# Mutational analysis of a nanobody designed against a TIGR04540 family protein

The target was a TIGR04540 family protein from Tissierellia, possibly a single domain of it, and the binder was a nanobody (VHH).

Target sequence: MITYYKNQIDLANSLKNIIDKYWAMEVDEEEFIKYLKQVAEKNKDLLYKEGDYTTTVRQKLGVKRLGLLTKILENS

Starting nanobody: EVQLQASGGGLVQAGGSLRLSCAASRSISDFVAMGWYRQAPGKQRELVASISYPGSTNYPDSVKGRFAISRDNAENTVYLQMNSLKPEDTAVYYCNTRIFRQGDFWGQGTQVTVSS

Predicted starting complex, target first:
């Protein structure tokens, strides 16, 4: 799976897609958590601006996906 | 941890309907997903319906249009409405759930028998 992204839209689409697959029970939970942590580390400048998620990530993911993402990243 | 209690199975004529219930021992509002699987003798267990945390449903082609999953968070219960039943739907039906960082949990089965 790709872990480095060129722009915020591609990052946001990939995060949305993998979270949706997790909720559909299509991916293993340990691999899902590992992937999210790896993507967040490698793409900090696309994921965050001034301590907050970028607007593109917020808008593309929505409140429920952002909540799950935050829960996983804060428990690293 | 959660206990899941499946009920509502029974004997029904082909073309008939049944509604299965899966009652959880605690709130289901934050579960990753809940689902119904079935297993006929000599076959592998197969998914027949699922409902995810945000409310999206999935069905295999074999039951699509005939089965409907729903949930009632206030009653901690998930339902499977089974319509237009066929003899090949005869199986033991199990409900299950995934809970974030706790794993998967399964209820005891309920027998559904569809006579021709």
């Amino acid at each position: 799976m790709i872990t480095y992204y060129k722009n915020q839209i591609d990052l946001a689409n990939s995060l949305k897609n993998i979270i949706d697959k997790y909720w559909a029970m299509e991916v293993d939970e340990e691999e899902f958590i590992k992937y999210l942590k790896q993507v967040a580390e490698k793409n900090k400048d696309l994921l965050y601006k001034e301590g907050d998620y970028t607007t593109t990530v917020r808008q593309k993911l929505g409140v429920k996906r952002l909540g799950l993402l935050t829960k996983i990243l804060e428990n690293s | 941890e959660v206990q899941l209690q499946a009920s509502g199975g029974g004997l029904v004529q082909a073309g008939g309907s049944l509604r299965l219930s899966c009652a959880a021992s605690r709130s289901i509002s934050d579960f990753v997903a809940m689902g119904w699987y079935r297993q006929a003798p000599g076959k592998q267990r197969e998914l027949v319906a699922s409902i995810s945390y945000p409310g999206s449903t999935n069905y295999p082609d074999s039951v699509k249009g005939r089965f409907a999953i729903s949930r009632d968070n206030a009653e901690n219960t998930v339902y499977l409405q089974m319509n237009s039943l066929k003899p090949e739907d005869t199986a033991v039906y199990y409900c299950n759930t995934r809970i974030f960082r706790q794993g998967d949990f399964w209820g005891q089965g309920t027998q559904v028998t569809v006579s021709s």

The target site comprised helical Tyr22 and Trp23, a loop bearing Met25 and Val27, and further helical residues including Glu29, Ile33, Lys37, Lys64, Leu68, Lys71 and Ile72. The nanobody's CDR1 and CDR2 gathered around target Trp23, while CDR3 reached from target Met25 to Ile72.

All structures and binding effects described here were computed, and none was measured experimentally. Numbering is sequential along each chain and follows no antibody scheme. Each trial mutated the working design, the best nanobody up to that point.

## Trial 1: p.Tyr53Thr + p.Ile99Val

Owing to p.Tyr53Thr + p.Ile99Val, the complex was predicted to weaken. Tyr53 in CDR2 had packed against target Trp23 and Lys64, whereas Ile99 in CDR3 only grazed target Glu29. The variant could not be placed reliably. Losing the aromatic ring was a plausible cause, although the mutations were not separated.

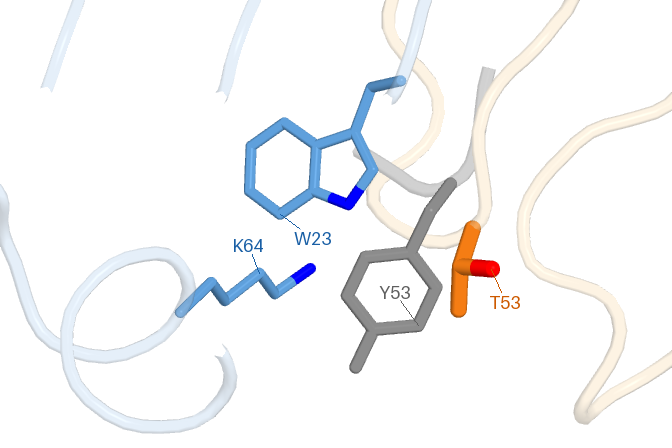
Close-up of p.Tyr53Thr near target Trp23 and Lys64, with the old side chain gray, the new one orange and target residues blue. These views use one predicted model apiece and draw its polar contacts as dashes; the text counts only contacts that most of the models share.

## Trial 2: p.Arg98Ile + p.Phe100Trp

Swapped into the working design, p.Arg98Ile + p.Phe100Trp severely impaired predicted binding, leaving no dependable pose. In CDR3, Arg98 had lain against target Tyr22 and Met25 and hydrogen-bonded to the Val27 backbone, a bond isoleucine's side chain cannot make. Tryptophan also added bulk where Phe100 had met target Leu68, Lys71 and Ile72.

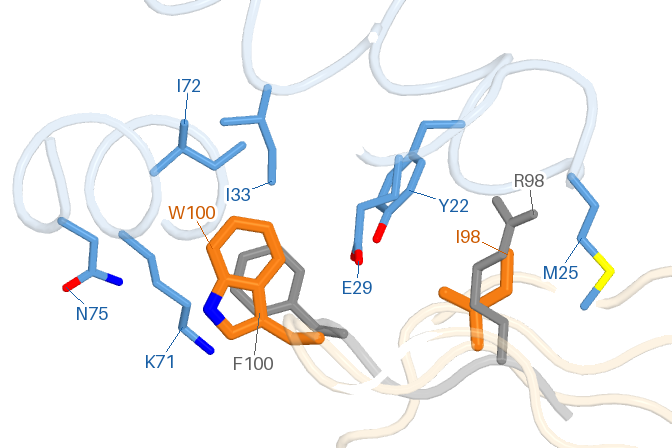
Mutations p.Arg98Ile + p.Phe100Trp beside target Tyr22, Met25, Lys71 and Ile72.

## Trial 3: p.Arg98Leu + p.Arg101Asp

As a variant of the working design, p.Arg98Leu + p.Arg101Asp was a weaker predicted binder, with an uncertain pose. Arg101 in CDR3 had touched target Ile33, bonded through its backbone to target Glu29, and sat near the like-charged target Lys37. Aspartate might have eased that repulsion but brought negative charge toward Glu29, while leucine removed Arg98's hydrogen-bonding group.

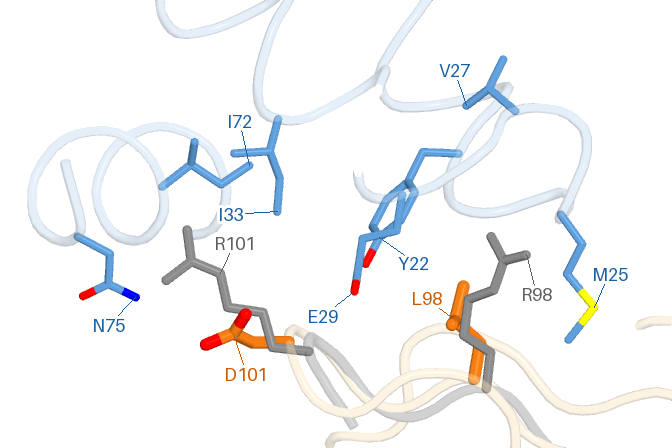
Mutations p.Arg98Leu + p.Arg101Asp with target Tyr22, Met25, Val27, Glu29 and Ile33.

## Trial 4: p.Tyr53Phe + p.Pro54Gly

For the p.Tyr53Phe + p.Pro54Gly variant, predicted affinity fell sharply. Both original CDR2 residues had rested on target Trp23, and no convincing arrangement replaced theirs. Phenylalanine dropped only a hydroxyl, whereas glycine removed proline's ring and backbone restraint, possibly loosening the loop.

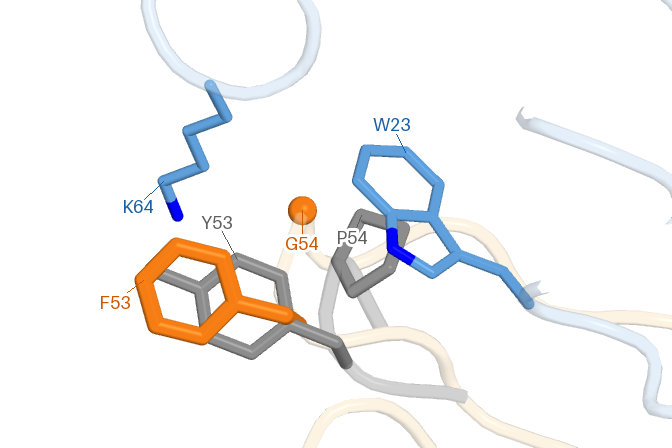
Mutations p.Tyr53Phe + p.Pro54Gly near target Trp23 and Lys64.

## Trial 5: p.Val32Trp + p.Pro54Arg

Binding was modelled for p.Val32Trp + p.Pro54Arg, and the result was a large loss, without a reliable pose. Val32 in CDR1 had packed on target Tyr22 and Trp23, and Pro54 on the same tryptophan. The much larger replacements may have crowded it, and arginine would have put positive charge near target Lys64.

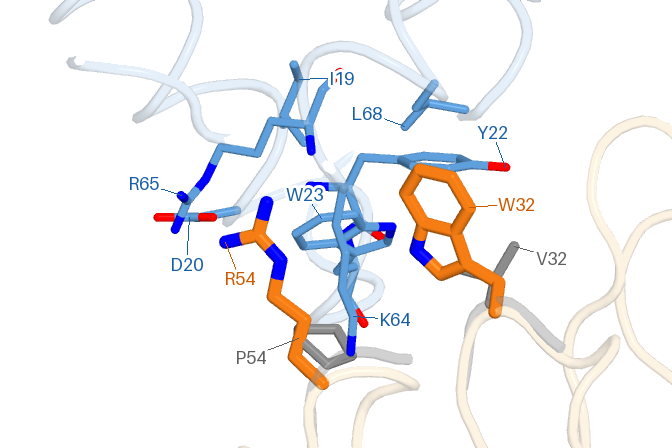
Mutations p.Val32Trp + p.Pro54Arg laid onto the earlier pose, with target Tyr22, Trp23, Lys64 and Arg65.

## Trial 6: p.Tyr53Phe + p.Arg98Gly

With p.Tyr53Phe + p.Arg98Gly, the modelled complex weakened greatly and its geometry became uncertain. Glycine removed the side chain that had joined target Tyr22, Met25 and Val27. This seemed more disruptive than losing the hydroxyl of Tyr53, but p.Tyr53Phe was never examined alone.

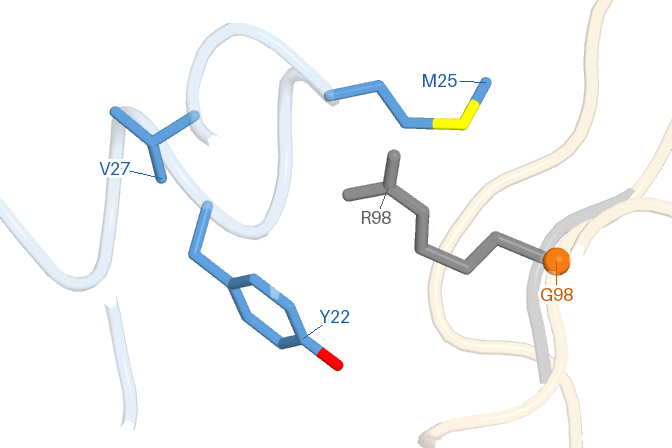
Mutation p.Arg98Gly laid onto the earlier pose beside target Tyr22, Met25 and Val27.

## Trial 7: p.Val32Gln + p.Ser52Ala

Introduced into the working design, p.Val32Gln + p.Ser52Ala boosted predicted binding. Gln32 kept valine's packing on target Tyr22 and Trp23 and added a hydrogen bond to Trp23, against which Ala52 in CDR2 rested as serine had. In CDR3, Asn96 gained contact with target Met25 and Arg98 bonded to the target Tyr22 backbone, while Arg101 left target Ile33. The new hydrogen bonds may have contributed, and both mutations were carried forward.

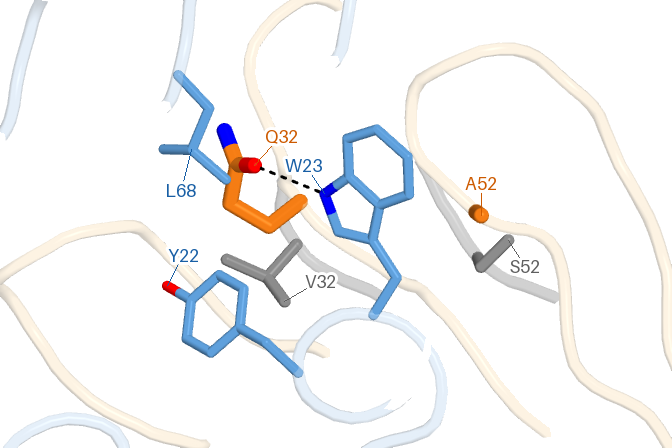
Mutations p.Val32Gln + p.Ser52Ala with target Tyr22, Trp23 and Leu68.

## Trial 8: p.Phe100Gly

The p.Phe100Gly variant was a far weaker predicted binder and could not be confidently positioned. Phe100 had covered target Leu68, Lys71 and Ile72. Glycine offered that largely nonpolar patch no side chain and may also have made CDR3 too flexible.

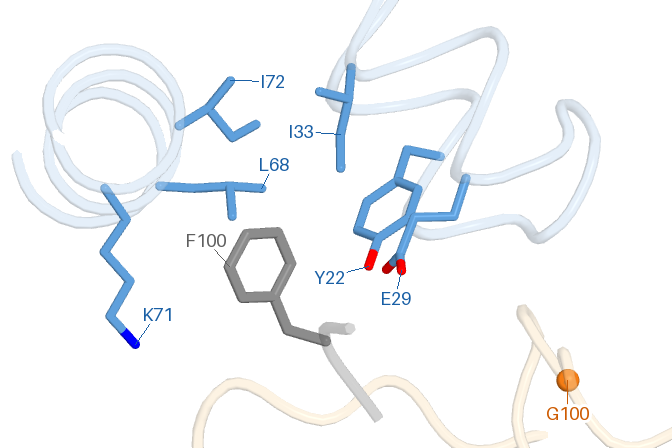
Mutation p.Phe100Gly laid onto the earlier pose near target Leu68, Lys71 and Ile72.

## Trial 9: p.Asn96Tyr + p.Arg98Phe

For p.Asn96Tyr + p.Arg98Phe, computed affinity dropped steeply, and no trustworthy pose emerged. Both original residues had packed on target Met25, where the aromatic rings may have been too bulky. Phenylalanine also could not reproduce Arg98's bonds to the backbone of target Tyr22 and Val27.

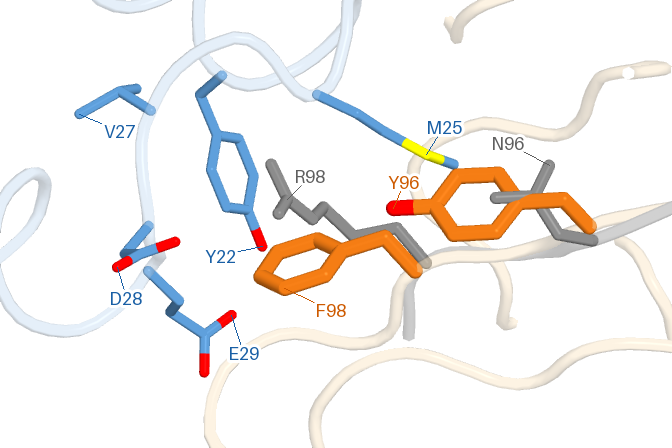
Mutations p.Asn96Tyr + p.Arg98Phe laid onto the earlier pose around target Tyr22, Met25 and Val27.

## Trial 10: p.Ala33Tyr + p.Pro54Phe

When p.Ala33Tyr + p.Pro54Phe was examined, the result was a major loss of predicted binding, with placement unresolved. In the working design, the binder's Ala33 (CDR1) touched target Trp23, and Pro54 touched target Trp23 and Lys64. These compact residues may have occupied spaces too tight for aromatic rings.

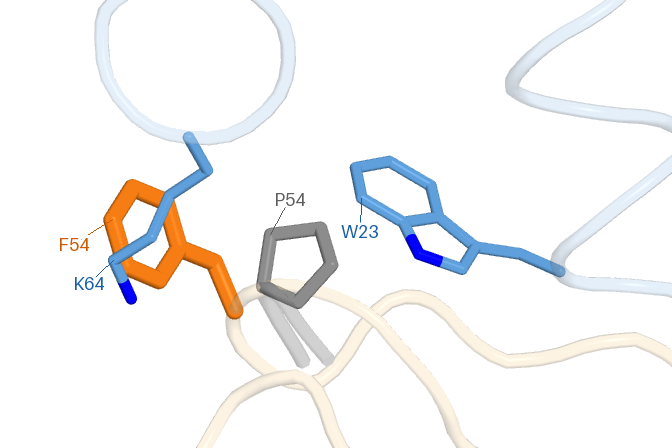
Mutation p.Pro54Phe laid onto the earlier pose beside target Trp23 and Lys64.

## Trial 11: p.Phe100Ser

Owing to p.Phe100Ser, the predicted complex weakened drastically and lacked a well-defined pose. Serine put a hydroxyl where phenylalanine had met target Leu68, Ile72 and Lys71. A polar group probably suited this patch poorly, since burying it without a partner is costly.

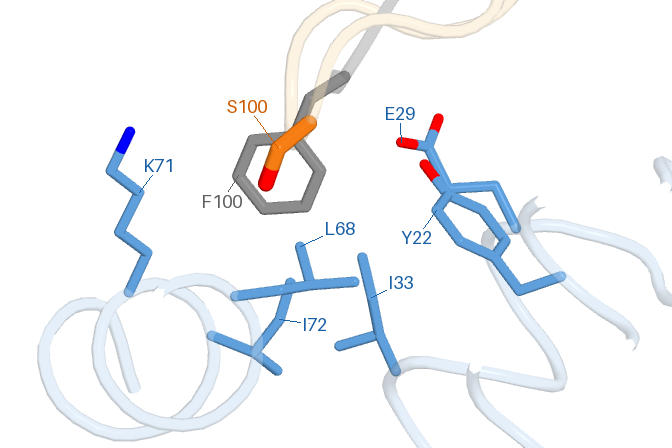
Mutation p.Phe100Ser with target Ile33, Leu68, Lys71 and Ile72.

## Trial 12: p.Arg98Ile + p.Phe100Tyr

Placed in the working design, p.Arg98Ile + p.Phe100Tyr greatly impaired modelled binding. Isoleucine forfeited Arg98's bonds to the target backbone at Tyr22 and Val27, and tyrosine added a hydroxyl near target Leu68 and Ile72. Either could have explained why no credible pose was obtained.

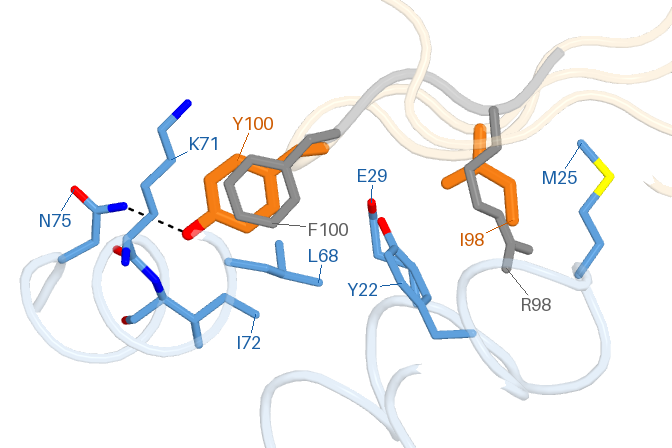
Mutations p.Arg98Ile + p.Phe100Tyr near target Tyr22, Met25, Leu68 and Ile72.

## Trial 13: p.Ile99Asp + p.Phe100Val

As a variant, p.Ile99Asp + p.Phe100Val was predicted to bind about as well as the working design. Asp99 only brushed target Tyr22 and Glu29. Val100 kept target Leu68 and Ile72 and traded Lys71 for Ile33, suggesting that a ring was dispensable.

The binder's Gln32 reached target Leu68, and its framework Tyr37 and Leu47 reached target Met25. Arg101 lost its bond to target Glu29 but escaped target Lys37. The mutations were not retained.

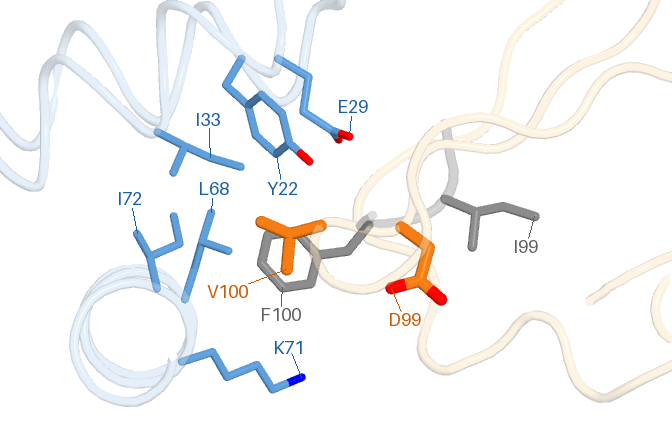
Mutations p.Ile99Asp + p.Phe100Val with target Tyr22, Glu29, Ile33, Leu68 and Ile72.

## Trial 14: p.Phe100Leu + p.Arg101Ala

For p.Phe100Leu + p.Arg101Ala, predicted affinity stayed roughly level. Leucine reproduced phenylalanine's packing on target Leu68, Lys71 and Ile72. Ala101 gave up arginine's contact with target Asn75 and its proximity to target Lys37, but kept the bond to target Glu29, which required only backbone. The binder's Tyr37 gained contact with target Met25. The working design was unchanged.

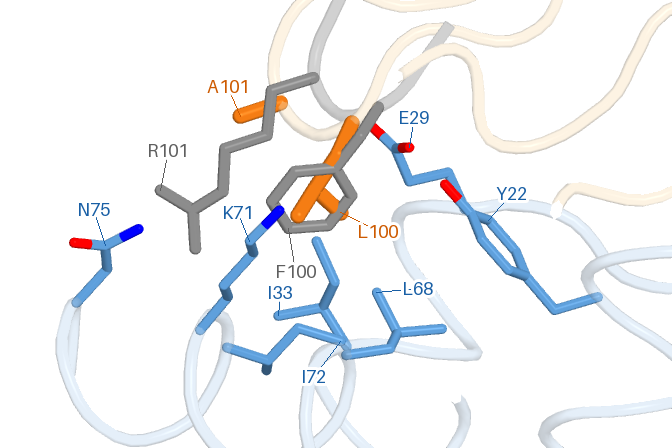
Mutations p.Phe100Leu + p.Arg101Ala with target Glu29, Leu68, Lys71, Ile72 and Asn75.

## Trial 15: p.Gln32Asn

Binding was computed for p.Gln32Asn, and the result was a loss relative to the working design. One methylene shorter, asparagine scarcely reached target Trp23, losing both the hydrogen bond and the packing on target Tyr22. Phe100 moved from target Lys71 toward Glu29 and Ile33. An amide apparently needed glutamine's reach to be useful here.

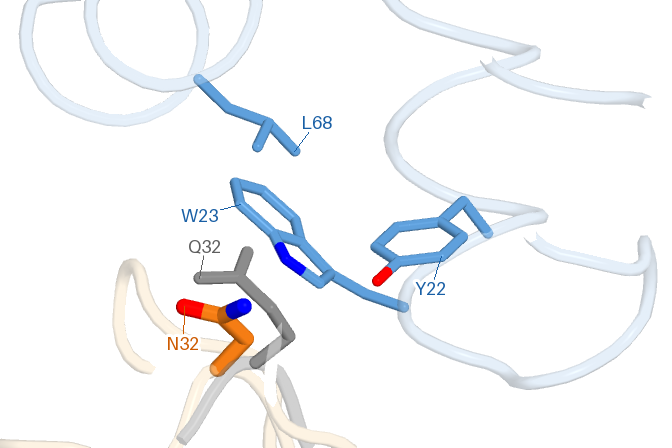
Mutation p.Gln32Asn beside target Tyr22, Trp23 and Leu68.

## Trial 16: p.Asn96Met

Owing to p.Asn96Met, the predicted complex strengthened. Methionine packed on target Met25 as asparagine had, and the binder's Tyr37 joined that contact. A flexible, nonpolar side chain probably matched the target's methionine better than an amide did. The mutation entered the working design.

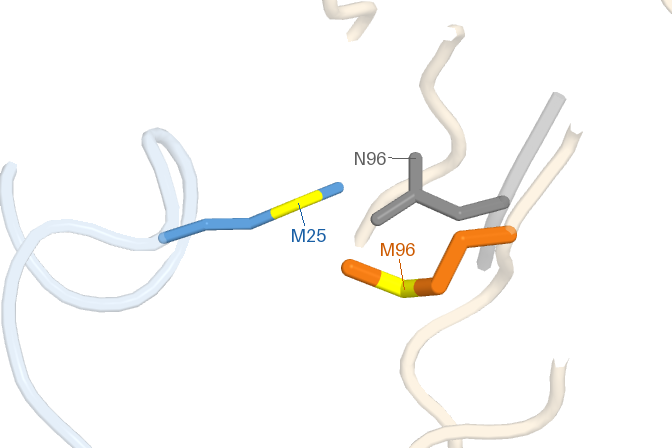
Mutation p.Asn96Met against target Met25.

## Trial 17: p.Ser50Ile + p.Arg101Gln

Swapped in together, p.Ser50Ile + p.Arg101Gln severely impaired predicted binding. Ser50 in CDR2 had skimmed target Ala24 and Met25, whereas isoleucine pressed on Ala24. Gln101 kept the backbone bond to target Glu29 but lost target Asn75.

The pose shifted, possibly because of the bulk at position 50. Gln32 packed on target Trp23 but lost its hydrogen bond there and its contact with target Tyr22, and the binder's Ala33 left target Met25. New contacts from the binder's Ser29 backbone to target Lys64, and from Phe100 to target Tyr22, evidently did not compensate.

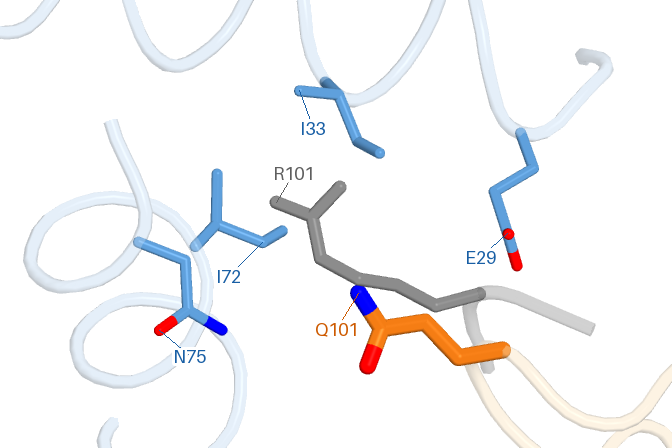
Mutation p.Arg101Gln with target Glu29, Ile33, Ile72 and Asn75.

## Trial 18: p.Met96Val + p.Phe100Ala

As a variant of the working design, p.Met96Val + p.Phe100Ala was a stronger predicted binder. Val96 stayed on target Met25, where the binder's Leu47 replaced its Tyr37 as a partner. Ala100 retained only target Lys71, but Arg101 now packed on target Ile72 and hydrogen-bonded to its backbone.

Alanine may have made room for this while avoiding glycine's flexibility and serine's polarity. The contacts did not fully explain that contrast, however, and position 96 also differed. Both mutations were kept.

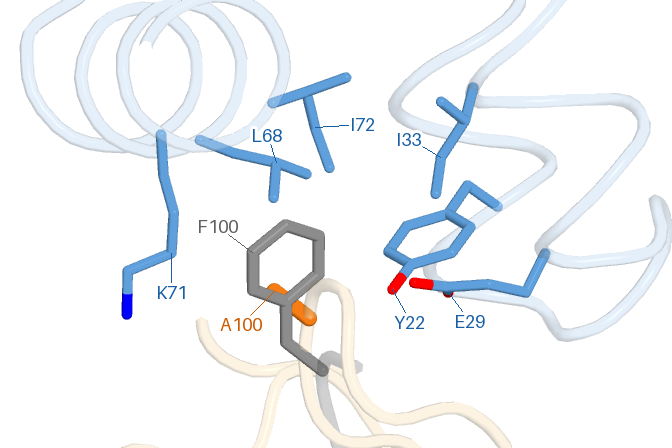
Mutation p.Phe100Ala with target Leu68, Lys71 and Ile72.

## Final design and preferences of the target

The best design carried p.Val32Gln + p.Ser52Ala + p.Asn96Val + p.Phe100Ala. Its interface was modelled confidently, and its predicted binding far exceeded that of the starting nanobody.

Final nanobody: EVQLQASGGGLVQAGGSLRLSCAASRSISDFQAMGWYRQAPGKQRELVASIAYPGSTNYPDSVKGRFAISRDNAENTVYLQMNSLKPEDTAVYYCVTRIARQGDFWGQGTQVTVSS

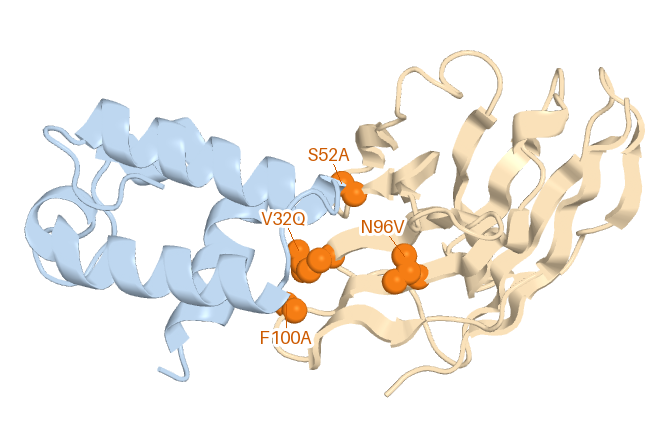
The whole final complex, with the target pale blue, the binder pale orange and side chains differing from the start as orange spheres.

Around target Trp23, the predictions favored a hydrogen-bonding Gln32, compact Ala33, Ala52 and Pro54, and the ring of Tyr53. At target Met25, they favored methionine or valine at binder position 96, supported by framework residues. Arg98 bridged the backbone of target Tyr22 and Val27, and every variant replacing it fared worse, although each carried a second mutation.

Binder position 100 accepted phenylalanine or, alongside other mutations, leucine, valine or alanine. Position 101 bonded to target Glu29 through its backbone, and with Ala100 its arginine also engaged target Ile72. Like charges persisted between Arg101 and target Lys37, and between the binder's Asp104 and target Glu29.

The predictions disfavored asparagine at binder position 32 and glycine or serine at 100. On the less direct evidence of paired mutations, they also argued against aromatic bulk at 32, 33, 54 or 96, isoleucine at 50, and any replacement of Tyr53, Pro54 or Arg98 among those tried.